# Designing a minibinder for an M67 family peptidase

The target is an M67 family peptidase from Candidatus Marinimicrobia, possibly a single domain of it.

Target sequence: MLTLNNDTSKSMQEHALATFPEECCGFLFGSFEDDKVSVEDVNIVENNHPDQKARRFLISPEDYMKAEKYADENGLTLVGVYHSHPNHPAMPSETDRLAAMPGFTYIIHSIMDGEPADVTAWELEEDRSKFRAVEIVNNEE

Starting binder sequence: QNKNIKKIGELEDGKAEFFLVRDKKGKRFRLVLFVKGEVRLIQVKEKDIEKKKKQYEKEALEILKEN

Backbone model:
Amino acid sequence: MLTLNNDTSKSMQEHALATFPEECCGFLFGSFEDDKVSVEDVNIVENNHPDQKARRFLISPEDYMKAEKYADENGLTLVGVYHSHPNHPAMPSETDRLAAMPGFTYIIHSIMDGEPADVTAWELEEDRSKFRAVEIVNNEE
Amino acid sequence: QNKNIKKIGELEDGKAEFFLVRDKKGKRFRLVLFVKGEVRLIQVKEKDIEKKKKQYEKEALEILKEN
């Protein structure tokens, strides 16, 4: 189970819409409690890849270390990544599986023809064979 | 000064670097590998850190041998 609040959900959606029809990505911050993930904050990661093959988001060592520093300074844990699927369903692809890291939670925002669509969450199985769907719970007012 | 992340090793003069990240509650760990500009990581239990680190070292050497 993954919990979101309205501010983080809105931030990710706005980012995904602003970059359409290109993929966007960013980091998820919050906490782990047993098998639950709470997302409390997000940060944008700029995708400066020069071609279509860079549609797959790549986390650089520099970006990762900045995210860990941010998490530490704010009393949070780096819990995962979000990215968008412009004109594709909010379902992880084989490319997503190959790039994913066990222990992170992945949020996918589908944007269809410039309009927000489905939002899903996933965790890669420890053996990397497939994603497991994670229920999203919005803590709206 | 990241209190939750520490370097725990390297291979080939820093071409592969290993880090351990402790979850804020201190019960879970994340093993992190930097190699060829990429990041790999996996959640581990404390008792499994050394076993998983050895697996990651082998993986890193294979990655460094590829062009």
């Amino acid at each position: 189970m993954l919990t979101l609040n309205n501010d983080t959900s809105k931030s990710m959606q706005e980012h995904a819409l602003a970059t359409f029809p290109e993929e966007c990505c960013g980091f998820l911050f919050g906490s782990f409690e047993d098998d639950k993930v709470s997302v409390e904050d997000v940060n944008i990661v700029e995708n400066n890849h020069p071609d279509q093959k860079a549609r797959r988001f790549l986390i650089s060592p520099e970006d990762y270390m900045k995210a860990e520093k941010y998490a530490d300074e704010n009393g949070l844990t780096l819990v995962g990544v979000y990215h968008s699927h412009p004109n594709h369903p909010a379902m992880p692809s084989e490319t997503d599986r190959l790039a994913a890291m066990p222990g992170f939670t992945y949020i996918i925002h589908s944007i269809m023809d410039g309009e927000p669509a489905d939002v899903t969450a996933w965790e890669l199985e420890e053996d990397r064979s497939k994603f497991r769907a994670v229920e999203i719970v919005n803590n709206e007012e | 000064q990241n209190k939750n992340i520490k370097k725990i090793g390297e291979l080939e003069d820093g071409k592969a670097e290993f880090f351990l990240v402790r979850d804020k509650k201190g019960k879970r760990f994340r093993l992190v590998l930097f190699v060829k500009g990429e990041v790999r990581l996996i959640q581990v239990k404390e008792k499994d850190i050394e076993k998983k680190k050895k697996q990651y070292e082998k993986e890193a050497l294979e990655i460094l041998k590829e062009n």

All structures and binding outcomes here are computed predictions, and none has been measured in an experiment.

## 1. Q43->V

True or false: compared with the starting binder, the swap Q43->V changes predicted binding very little.

Result: True. On the binder's fourth strand, Q43 only grazes target P102 and G103. Valine rests against G103, and binder D23 gains a hydrogen bond to target T77. These additions bring no clear benefit, so the starting design remains the running best.

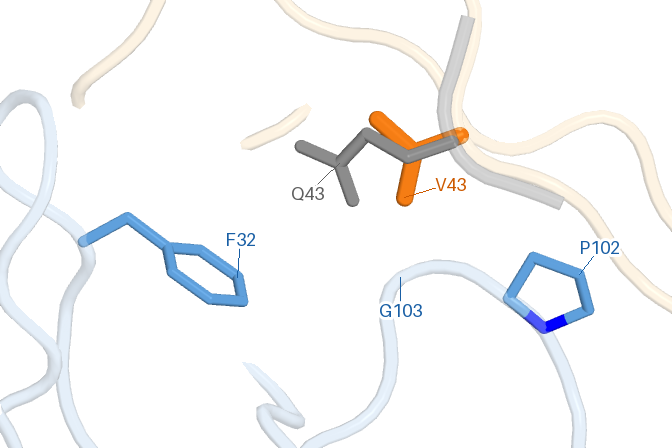
Binder swap Q43->V beside target F32, P102 and G103, with the old side chain gray, the new one orange and target residues blue. Dashes in these pictures mark polar contacts in a single prediction; some don't hold up in repeat predictions, and the text doesn't count them.

## 2. F34->I

Does F34->I confer improved recognition of the target in the prediction?

Result: No; predicted recognition is essentially unaffected. Binder F34, on the third strand, lies against P61, Y64 and M65 of a target helix. Isoleucine keeps P61 and M65 but misses Y64, while other contacts adjust, including a new one between binder F19 and target M65. A branched hydrophobic side chain seems an adequate substitute, but the swap is not kept.

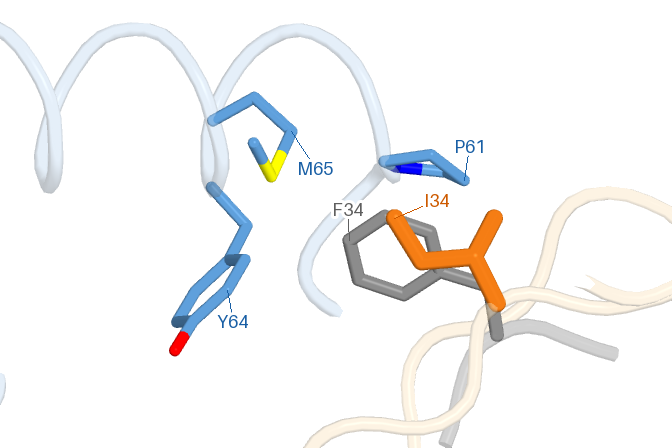
Binder swap F34->I with target P61, Y64 and M65.

## 3. V39->F

Compared with the running best, is the V39->F candidate expected to have improved binding?

Result: No, expected binding has declined. Binder V39, on the fourth strand, nestles among target I59, S60, P61 and Y64. Phenylalanine keeps I59 and Y64 and reaches target M101, but gives up S60 and P61. The ring may be too bulky to sit where valine does, and V39 stays.

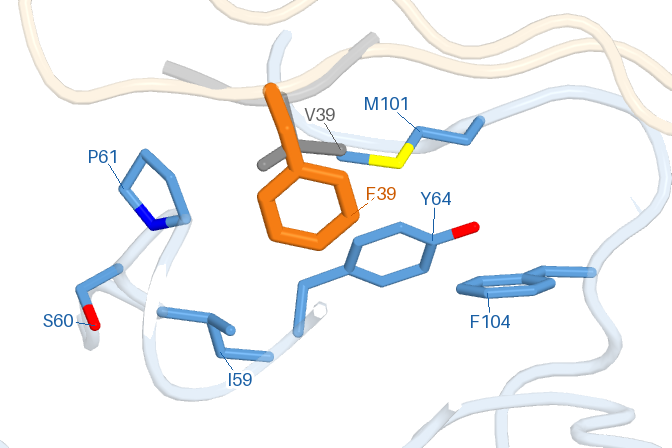
Binder swap V39->F among target I59, S60, P61, Y64, M101 and F104.

## 4. I42->L

Determine whether predicted binding rises after I42->L.

Result: No, it is predicted to stay flat. Binder I42, on the fourth strand, leans on target P102, which leucine hardly reaches. Loosening this contact appears to cost little, and the running best is unchanged.

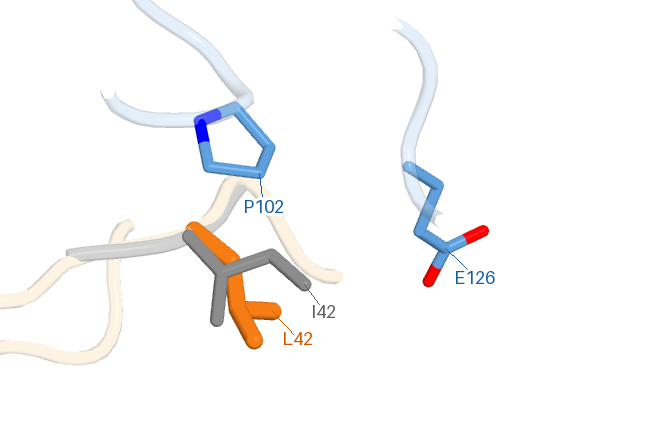
Binder swap I42->L near target P102 and E126.

## 5. F34->Y

True or false: compared with the running best, F34->Y changes modelled binding very little.

Result: False; modelled binding deteriorates sharply. Binder F34 covers target P61, Y64 and M65, but the tyrosine candidate cannot be placed reliably on the target, so its contacts are unknown. Tyrosine adds only a hydroxyl, which may be hard to accommodate against this largely nonpolar patch. The swap is dropped.

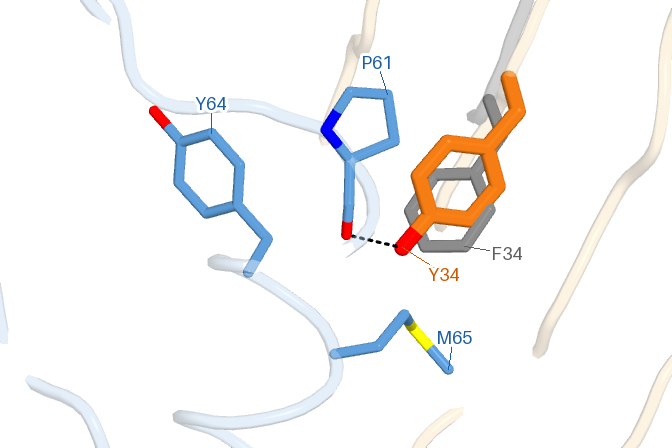
Binder swap F34->Y with target P61, Y64 and M65.

## 6. I42->V

Is I42->V predicted to confer improved recognition of the target?

Result: No; predicted recognition is about the same. Valine is one carbon smaller than binder I42 and still touches target P102. Together with the leucine candidate, this suggests that the position tolerates modest changes in aliphatic shape. I42 is retained.

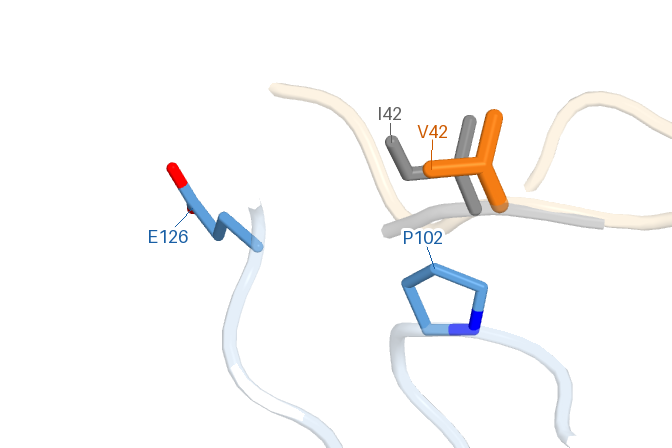
Binder swap I42->V near target P102 and E126.

## 7. K3->E

Set against the running best, does the K3->E version have improved computed binding?

Result: No, computed binding is on a par. K3, in the binder's N-terminal loop, only brushes target D72, and glutamate makes no lasting contact. Reversing a charge near an aspartate could be costly, but this side chain is probably too loosely engaged to matter. The swap is not carried forward.

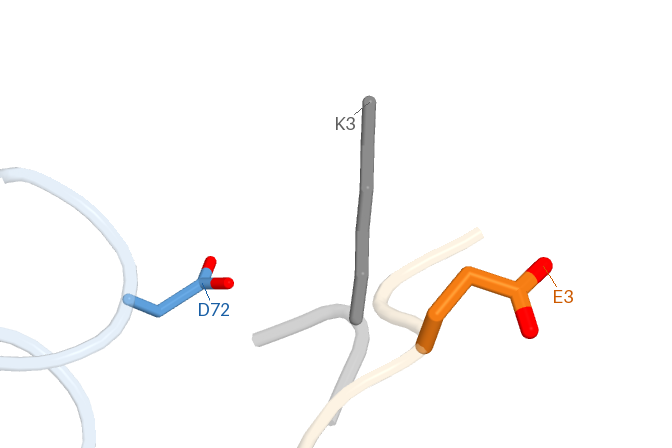
Binder swap K3->E near target D72.

## 8. K52->Y

Determine whether modelled binding rises after K52->Y.

Result: No, modelled binding stays level. K52, on the binder's helix, forms a salt bridge with target E126, whereas tyrosine finds no steady partner. The bridge seems dispensable, as ion pairs exposed to water often are. The starting design is still the running best.

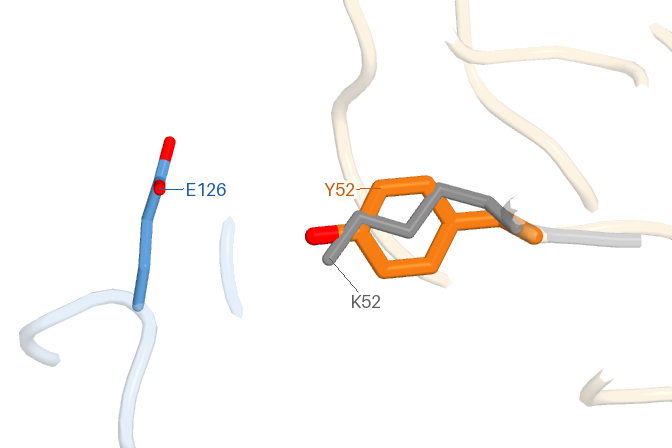
Binder swap K52->Y near target E126.

## 9. L41->V

True or false: compared with the running best, L41->V makes very little difference to predicted binding.

Result: False; predicted binding improves. Binder L41, on the fourth strand, contacts target Y64, M101 and F104, and valine keeps the first two. Elsewhere, binder I5 gains target E68 and K69, binder F19 meets target M65, and binder V39 loses target S60.

The shorter side chain may let the sheet settle closer to the target helix, and beta-branched residues such as valine generally suit strands. This candidate becomes the running best.

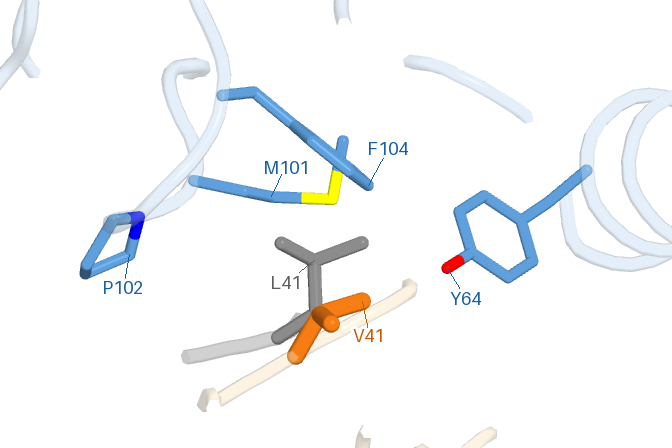
Binder swap L41->V among target Y64, M101, P102 and F104.

## 10. R30->Y

Is R30->Y expected to confer improved recognition of the target?

Result: No, expected recognition worsens greatly. Binder R30, on the third strand, forms a salt bridge with target E68 and lies against target F104. The tyrosine candidate yields no trustworthy arrangement of the complex, so there are no new contacts to compare. A neutral, rigid ring probably cannot replace arginine's charge and flexible reach. R30 stays.

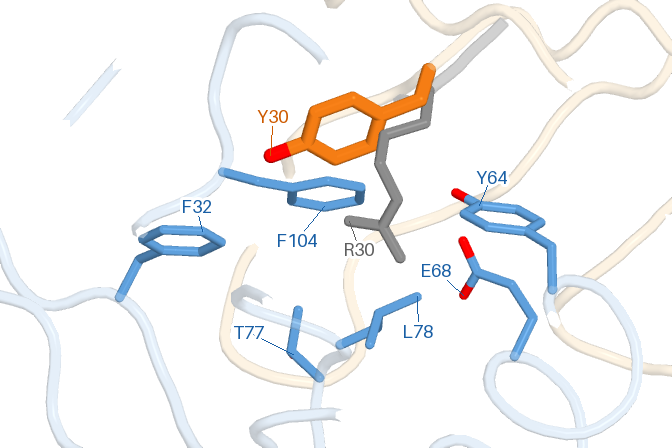
Binder swap R30->Y, overlaid on the running best's pose, with target F32, Y64, E68, T77, L78 and F104.

## 11. F34->H

Compared with the running best, does the F34->H candidate have improved predicted binding?

Result: No, predicted binding has declined steeply. Histidine keeps target P61 and M65 but loses Y64, and a new salt bridge from binder K24 to target D72 does not compensate. Isoleucine also loses Y64 without a clear penalty, so histidine's polarity is the likelier cause, in keeping with the tyrosine result. The swap is discarded.

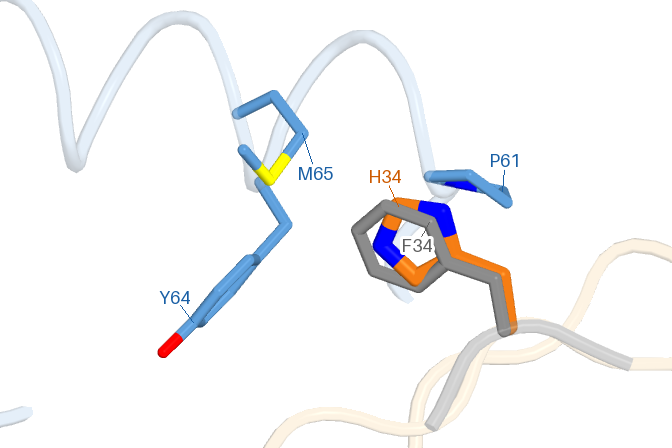
Binder swap F34->H with target P61, Y64 and M65.

## 12. F19->L

Determine whether computed binding rises after F19->L.

Result: No, computed binding holds steady. Binder F19, on the second strand, touches target M65, and so does leucine, while binder V39 regains target S60. Contact with this methionine apparently needs no aromatic ring. The running best keeps F19.

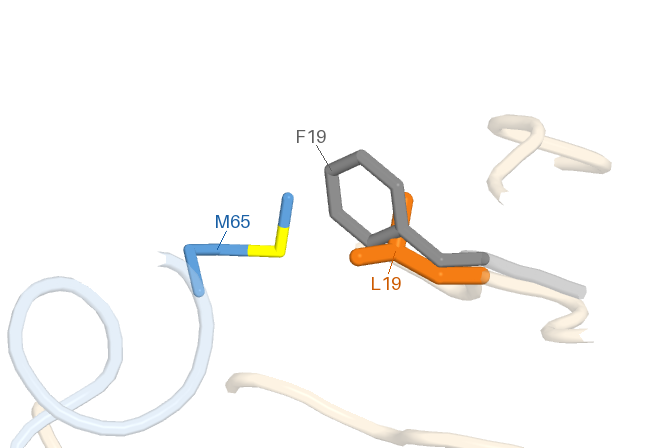
Binder swap F19->L beside target M65.

## 13. F34->M

True or false: relative to the running best, F34->M changes expected binding very little.

Result: False; expected binding deteriorates. Methionine holds target P61 and M65 and loses Y64, just as isoleucine does, so these contacts do not explain the different outcomes. Methionine's greater flexibility may make its packing less firm, although the isoleucine candidate also differs in lacking L41->V. F34 stays.

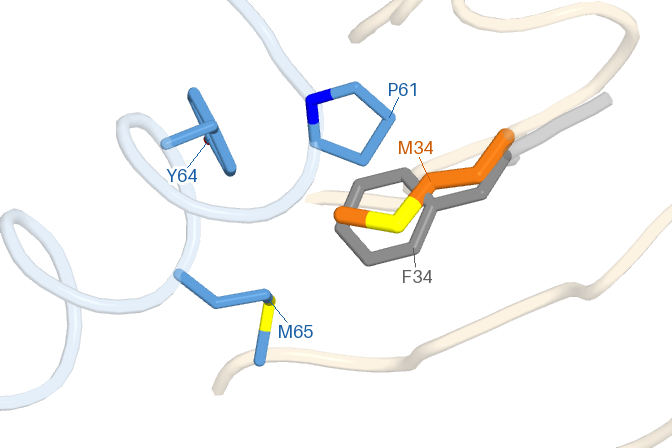
Binder swap F34->M with target P61, Y64 and M65.

## 14. F34->Y with V41 in place

Now that the binder carries V41, does F34->Y confer improved predicted recognition?

Result: No, predicted recognition again worsens greatly. Of target P61, Y64 and M65, tyrosine retains only M65, and the binder shifts position. Binder I5 moves from target M65 and K69 to D72, and binder D23 gains a hydrogen bond to the backbone of target F32. A large loss in both backgrounds supports the inference that the hydroxyl fits this patch poorly. The swap is dropped.

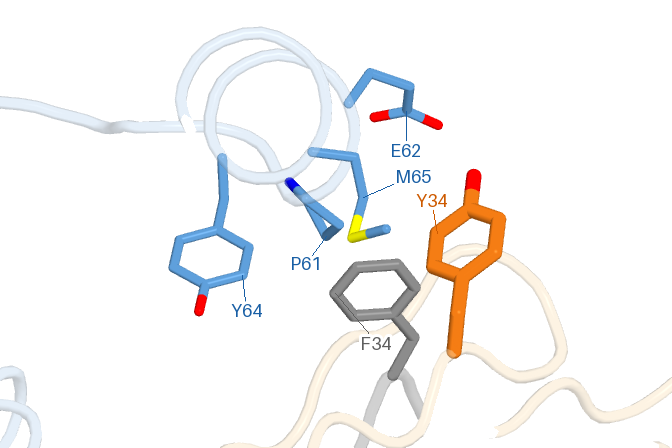
Binder swap F34->Y with target P61, E62, Y64 and M65.

## 15. V39->A

Next to the running best, does the V39->A version show improved modelled binding?

Result: No, modelled binding has declined sharply. In the running best, binder V39 sits against target P61 and Y64. Alanine keeps Y64 and makes a main-chain hydrogen bond with the backbone of target I59, but loses P61, while binder I5 loses target K69. Both the larger and the smaller replacement forfeit P61, which suggests that valine's size suits this space. V39 is retained.

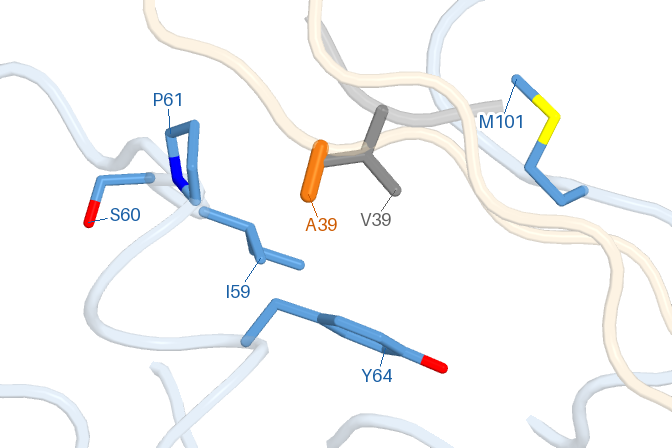
Binder swap V39->A among target I59, S60, P61, Y64 and M101.

## 16. N2->L

Determine whether predicted binding rises after N2->L.

Result: Yes, it is predicted to rise. N2, in the binder's N-terminal loop, hydrogen-bonds to target D72. Leucine instead rests against target K69 and D72. Binder K3 and N4 gain backbone hydrogen bonds to that aspartate, and binder R30 gains a hydrogen bond to target Y64.

Leucine may use the hydrocarbon part of the lysine as a packing surface, steadying the loop so that its backbone takes over the polar role. The swap joins L41->V in the running best.

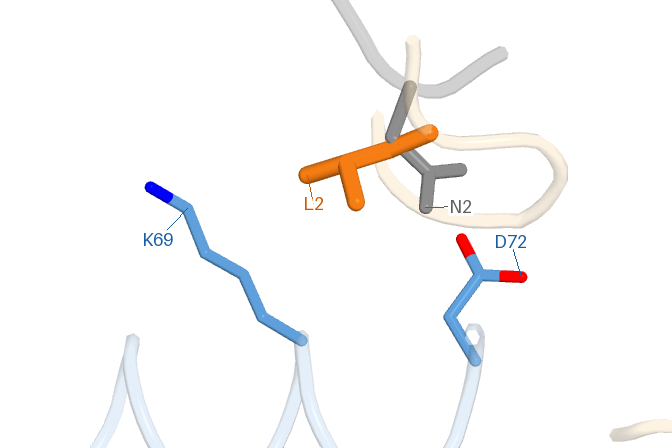
Binder swap N2->L beside target K69 and D72.

## 17. Q43->P

True or false: compared with the running best, Q43->P changes computed binding very little.

Result: False; computed binding improves. At this stage binder Q43 touches target G103, whereas proline lies against target P102. A contact between binder E38 and target F57 disappears. Valine brings no gain here in the starting design, so the benefit may come from proline's ring, which restrains the backbone and can fit against another proline. The swap is carried forward.

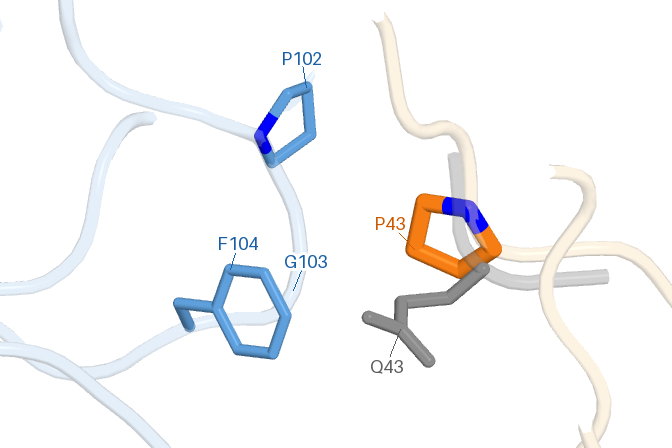
Binder swap Q43->P beside target P102, G103 and F104.

## The overall best design

The best design carries N2->L + L41->V + Q43->P. Its predicted binding is far better than that of the starting design, and its interface is modelled with confidence.

Final binder sequence: QLKNIKKIGELEDGKAEFFLVRDKKGKRFRLVLFVKGEVRVIPVKEKDIEKKKKQYEKEALEILKEN

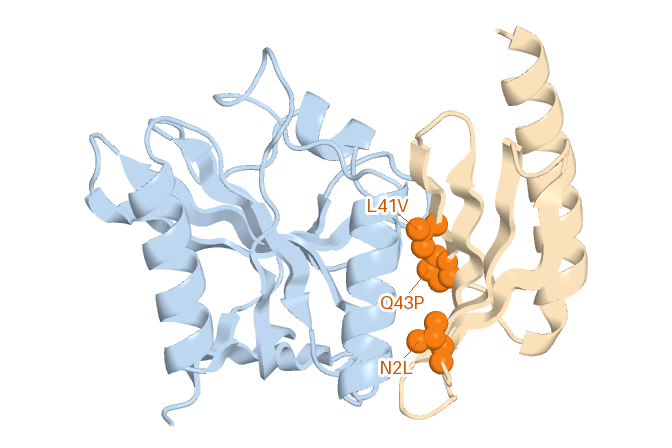
The whole final complex, with the target pale blue, the binder pale orange and the side chains that differ from the start as orange spheres.

## What this target wants from a binder

The predictions favor a closely fitted nonpolar face over target P61, Y64, M65, M101 and F104, supplied chiefly by binder V32, F34, V39 and V41. Binder position 34 suits phenylalanine, with isoleucine tolerated in the starting design. Valine does best among the residues tried at both 39 and 41.

Beside this patch, the predictions favor arginine at binder position 30, where it pairs with target E68 and hydrogen-bonds to target Y64 and the backbone of L78. Toward the edges, they favor leucine at binder position 2, against target K69 and D72, and proline at 43, against target P102. Binder K24 and K25 form salt bridges with target E40 and E33, though no candidate tests their value. Binder positions 3, 19, 42 and 52 appear indifferent to the swaps tried.

The changes to avoid, according to the predictions, are above all a polar ring at binder position 34, tyrosine at 30 and alanine at 39. Methionine at 34 and bulky phenylalanine at 39 carry smaller but clear predicted costs.